The target is the dihydrolipoyllysine-residue acetyltransferase component of the pyruvate dehydrogenase complex from Actinomycetota, possibly a single domain of it.

Target sequence: MSVEVLFPSLSRTEPDAEGVVVTWFVGEGDFVTQNQLIAEVQVDKLDAEVLAPMAGTLRIVTNEGEVARQSSVVAYIDEARQVNL

Starting antibody Fv, with heavy (HC) and light (LC) chains each numbered sequentially: VH: EVQLVQSGAEVKKPGASVKVSCKASGYDFTRYFMHWVRQAPGQGLEWIGGITALVDYTKYRQKFQGRVTMTADTSTSTVYMELSSLRSEDTAVYYCARPPPSPDPDYKPPWLDVWGQGTLVTVSS VL: DVQVTQSPSSLSASVGDRVTITCRSSQSLKKHKVGNLLSWYLHKPGKAPQLLIYEASNRASGVPDRFSGSGSGTDFTLTISSLQPEDFATYYCMQSLRLPYTFGQGTKVEIK

None of these binders has been made or assayed, so every structure and outcome is a prediction.

Trial 1 is HC Y57Q. As long as this mutation is included, the binder is predicted to underperform the template, meaning the best design so far. The tyrosine lies against target V20, V22, E64 and G65 and hydrogen-bonds to the V22 backbone. The mutant has no reliable modelled pose, but glutamine probably cannot cover this largely nonpolar patch as a ring does.

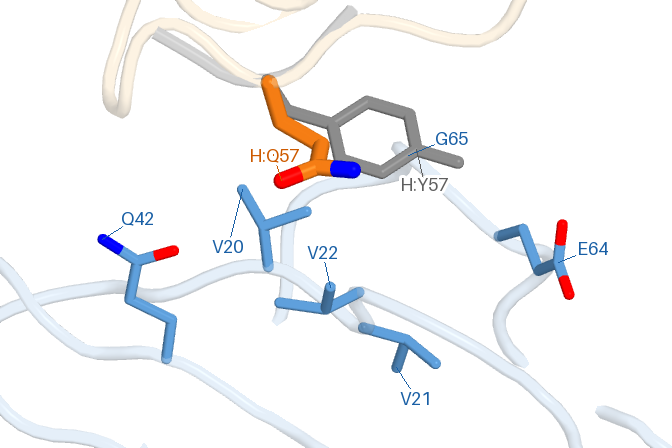
HC Y57Q is shown with target V20, V22, E64 and G65, the old side chain in gray, the new in orange and target residues in blue. These views use one predicted model apiece and draw its polar contacts as dashes; the description keeps to bonds found in a majority of the models.

In trial 2, introducing HC T52S lowers the predicted affinity. The threonine hydrogen-bonds to the backbone of target G65. Serine keeps a hydroxyl, though its placement is uncertain. The missing methyl group may be what orients that hydroxyl and fills the space beside it.

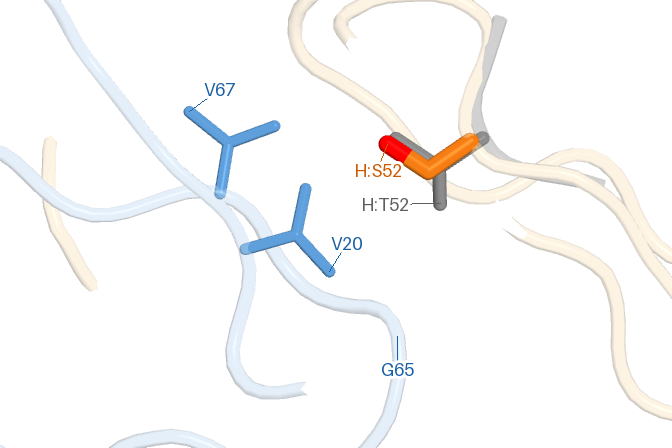
HC T52S is shown with target V20, G65 and V67.

The computed verdict on trial 3, HC T52S + HC D106Y, is greatly reduced binding. Besides repeating the serine, it removes the carboxylate that forms a salt bridge with target R69. No dependable structure emerges, but T52S alone costs less, which suggests that replacing the aspartate with a bulky, neutral ring does further harm.

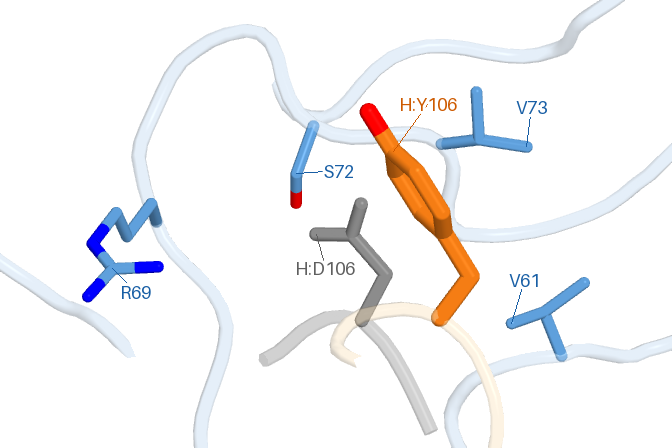
HC D106Y is shown with target V61, R69, S72 and V73.

With HC L54W in place for trial 4, the modelled binder appears to fall short of the template. The leucine rests against target E18 and V67. Where tryptophan would settle is unclear, and its large, rigid ring may simply not fit there.

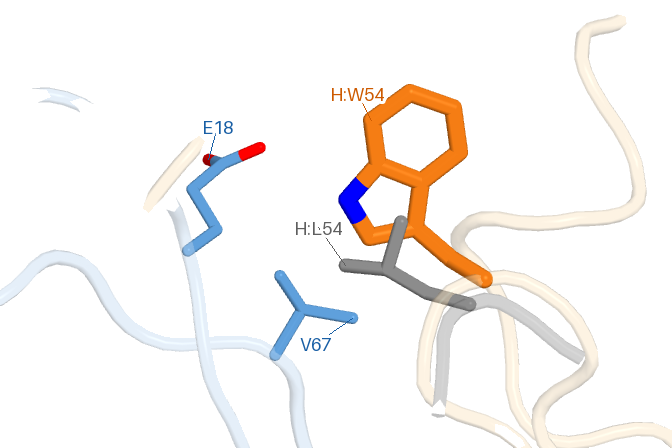
HC L54W is shown with target E18 and V67.

Trial 5 makes HC K59N, and predicted affinity is about maintained. The lysine forms a salt bridge with target E64, which the shorter, neutral asparagine only grazes. That bridge seems to contribute little, as often happens when water solvates both charges about as well as they satisfy each other. The template keeps lysine.

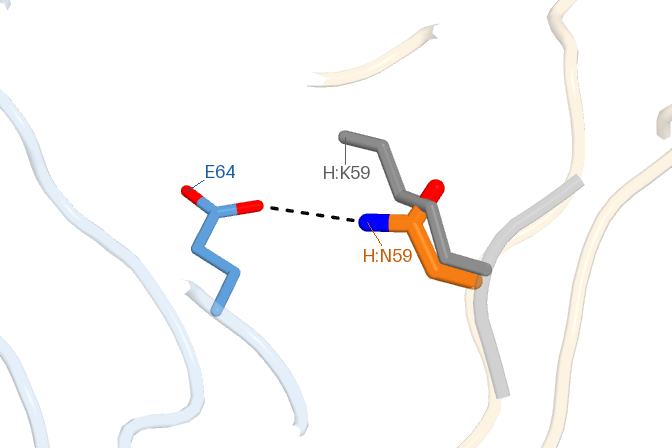
HC K59N is shown with target E64.

As long as it carries HC K108M, the mutation in trial 6, the binder is expected to trail the template. The lysine lies along target E66, while the methionine cannot be placed with confidence. Since the two have similar reach, a positive charge near the glutamate may matter even without a salt bridge.

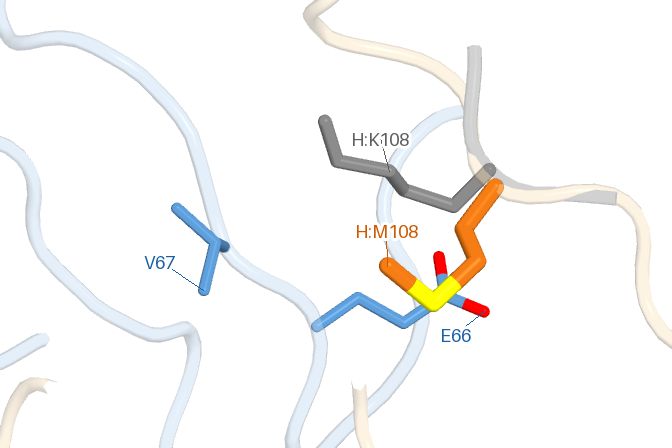
HC K108M is shown with target E66 and V67.

Introducing HC T52E in trial 7 sharply lowers the predicted affinity. Charged glutamate cannot donate a hydrogen bond to the backbone of target G65 as threonine can. With no trustworthy pose, the reason is an inference: serine keeps the hydroxyl and loses less, whereas glutamate discards it and brings extra length and negative charge to an acidic stretch of the target.

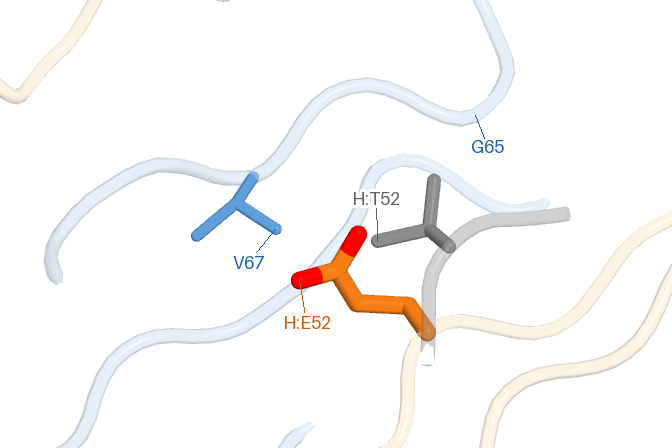
HC T52E is shown with target G65 and V67.

For trial 8, HC L54P + LC L99I, the predicted verdict is much weaker binding. HC L54 contacts target E18 and V67, and LC L99 contacts target E64. The new contacts cannot be established. Proline could distort the CDR-H2 loop, and isoleucine, which branches closer to the backbone, could fit poorly in CDR-L3, but this trial cannot separate the effects.

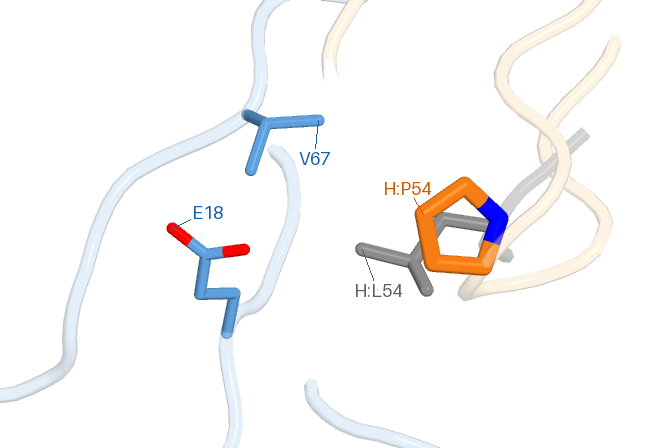
HC L54P is shown with target E18 and V67.

With HC F33N + LC K31M in place, the binder of trial 9 is predicted to fall far behind the template. HC F33 covers target G65. LC K31 lies against target E28 and I60, forming a salt bridge with the former and a hydrogen bond to the backbone of the latter. The mutant's pose is unresolved, but asparagine offers less nonpolar surface and methionine lacks the charged amino group. Either loss, or both, could be responsible.

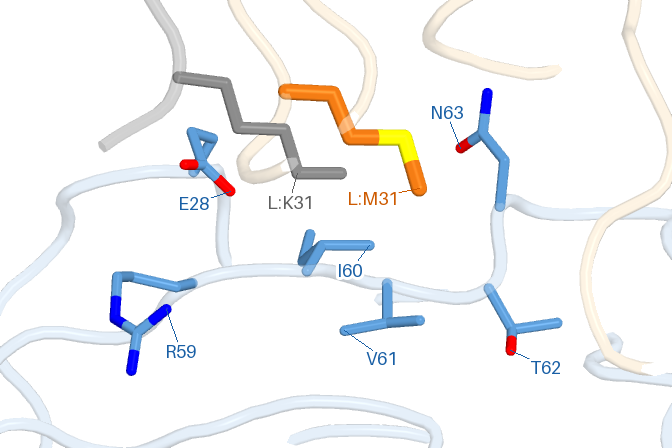
LC K31M is shown with target E28, I60, V61 and N63.

Trial 10 makes LC K33R, and computed affinity stays about level. The lysine sits against target R59, putting like charges close together. Arginine leans on target Y76 instead but is still positive. Meanwhile LC K31 gains a hydrogen bond to target N63 and loses its salt bridge with E28. The gains and losses may cancel, and the template is unchanged.

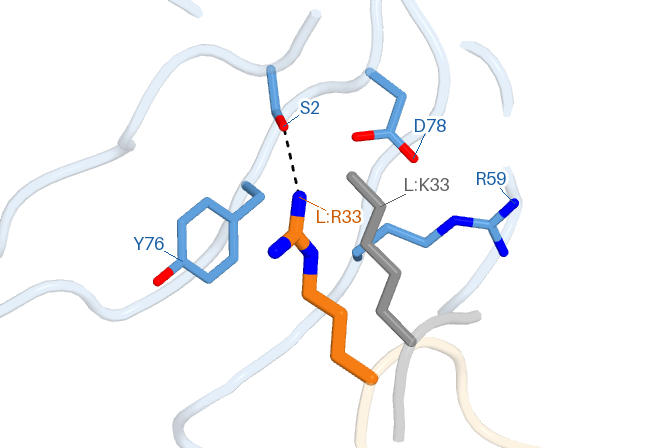
LC K33R is shown with target R59 and Y76.

Trial 11 is HC V55K. As long as it is present, the binder is predicted to bind less well than the template. The valine makes a nonpolar contact with target V20. The lysine's position is uncertain, but a long, charged side chain plausibly pays a price for shedding water against that surface.

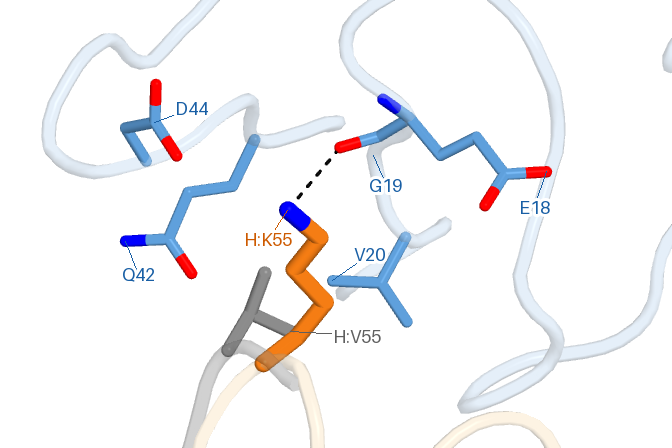
HC V55K is shown with target E18, G19, V20 and Q42.

In trial 12, introducing HC R31N raises the predicted affinity. Arginine forms a salt bridge with target E18, whereas asparagine only brushes E18 and V67, so the contacts do not explain the gain. One possibility is that immobilizing and desolvating the arginine costs more than its bridge returns. HC R31N joins the template.

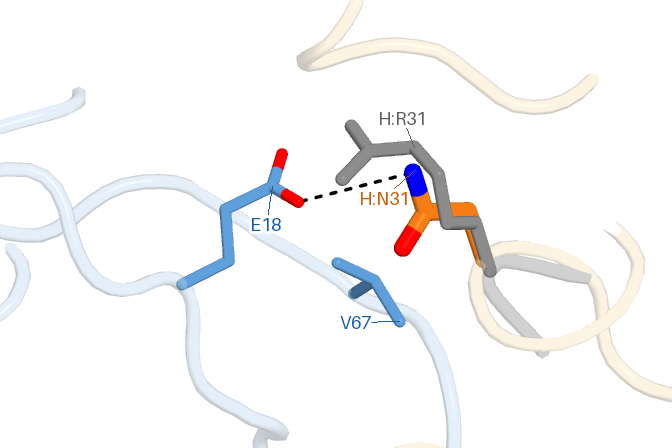
HC R31N is shown with target E18 and V67.

The computed verdict on trial 13, LC K31R + LC K33F, is improved binding. At LC 31, arginine preserves the lysine's interactions with target E28 and I60, and its broader head adds a hydrogen bond to target N63. At LC 33, phenylalanine removes the positive charge beside target R59 and lays a ring against R59 and Y76.

The surrounding interface shifts too. HC P110 now touches target N63, and the backbones of LC H32 and LC S96 hydrogen-bond to target E28 and N63, respectively. HC K59 loses its bridge to target E64, and HC K108 leaves E66. Richer hydrogen bonding and relief of repulsion are both plausible causes, but neither mutation is tried alone. Both are carried forward.

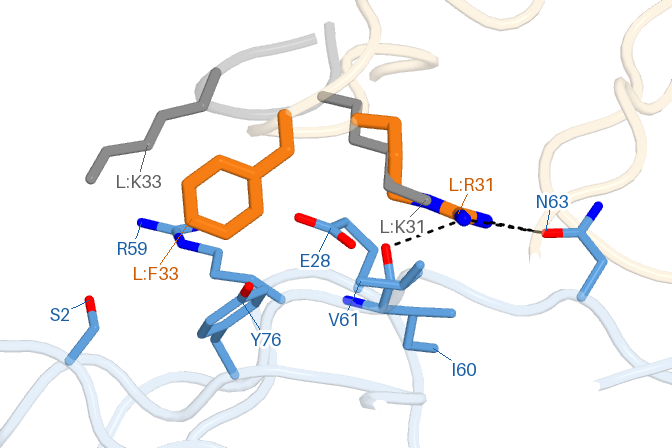
LC K31R + LC K33F is shown with target E28, R59, I60, N63 and Y76.

With LC R31Y in place for trial 14, the modelled binder appears to underperform the template by a wide margin. Tyrosine still contacts target E28 and I60 and hydrogen-bonds to the backbones of I60 and V61, but the E28 salt bridge and the N63 hydrogen bond are gone. Elsewhere, HC K108 and LC L97 gain contact with target E66 and E28, while HC N31, T52 and V55 lose interactions with target E18, V20 and Q42, respectively. The site probably needs a positively charged hydrogen-bond donor, a reading that also fits the methionine in trial 9. Arginine stays.

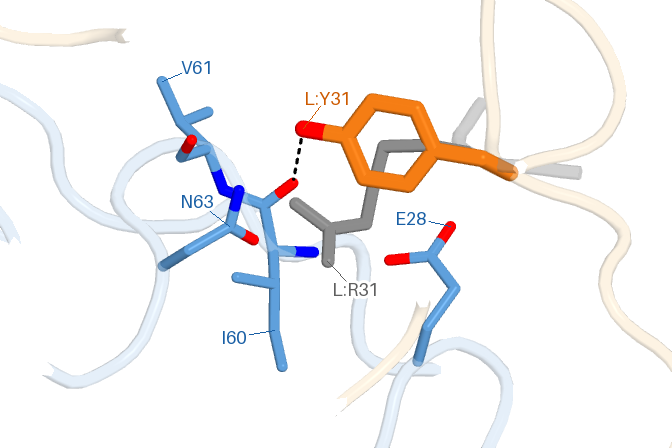
LC R31Y is shown with target E28, I60, V61 and N63.

Trial 15 makes HC F33M, and predicted affinity improves. Methionine covers target G65, as phenylalanine does. Around it, HC V55 gains contact with target G19 and V67, and the HC K108 backbone hydrogen-bonds to target N63. Hydrogen bonds from HC N31 to target E18 and from the HC V55 backbone to target Q42 are lost, as is the contact of HC T52 with target V20. A flexible, still nonpolar side chain may let the neighboring loops settle more favorably. The mutation is kept.

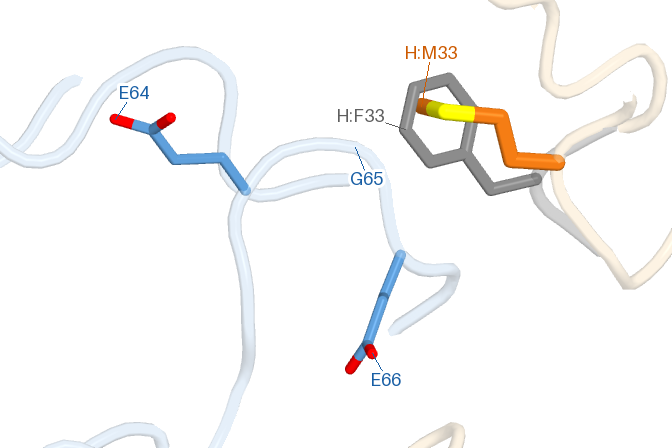
HC F33M is shown with target E64, G65 and E66.

The best design overall carries HC R31N + HC F33M + LC K31R + LC K33F. It is predicted to bind far better than the start, and its interface is modelled with confidence.

Final sequence: VH: EVQLVQSGAEVKKPGASVKVSCKASGYDFTNYMMHWVRQAPGQGLEWIGGITALVDYTKYRQKFQGRVTMTADTSTSTVYMELSSLRSEDTAVYYCARPPPSPDPDYKPPWLDVWGQGTLVTVSS VL: DVQVTQSPSSLSASVGDRVTITCRSSQSLKRHFVGNLLSWYLHKPGKAPQLLIYEASNRASGVPDRFSGSGSGTDFTLTISSLQPEDFATYYCMQSLRLPYTFGQGTKVEIK

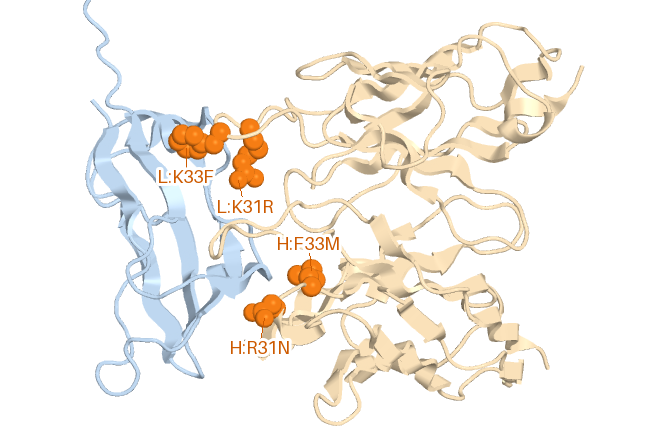
The final complex is shown with the target in pale blue, the binder in pale orange and the side chains that differ from the start as orange spheres.

Against this target, the predictions favor a heavy chain that fits closely over target V20, V22, G65 and V67. That means tyrosine at HC 57, threonine at HC 52 to bond with the target backbone, modest aliphatic side chains at HC 54 and 55, and flexible methionine at HC 33. At HC 31, neutral asparagine is preferred to arginine.

Charge is favored selectively: arginine at LC 31 for target E28 and N63, lysine at HC 108 near target E66, and probably aspartate at HC 106 for target R69. The charge at HC 59 looks dispensable. At LC 33, a neutral ring against target R59 and Y76 is favored, at least alongside LC R31.

The predictions argue against tyrosine at LC 31, serine or glutamate at HC 52, tryptophan and possibly proline at HC 54, and long polar or charged side chains at HC 55 and 57, where the target presents its valines.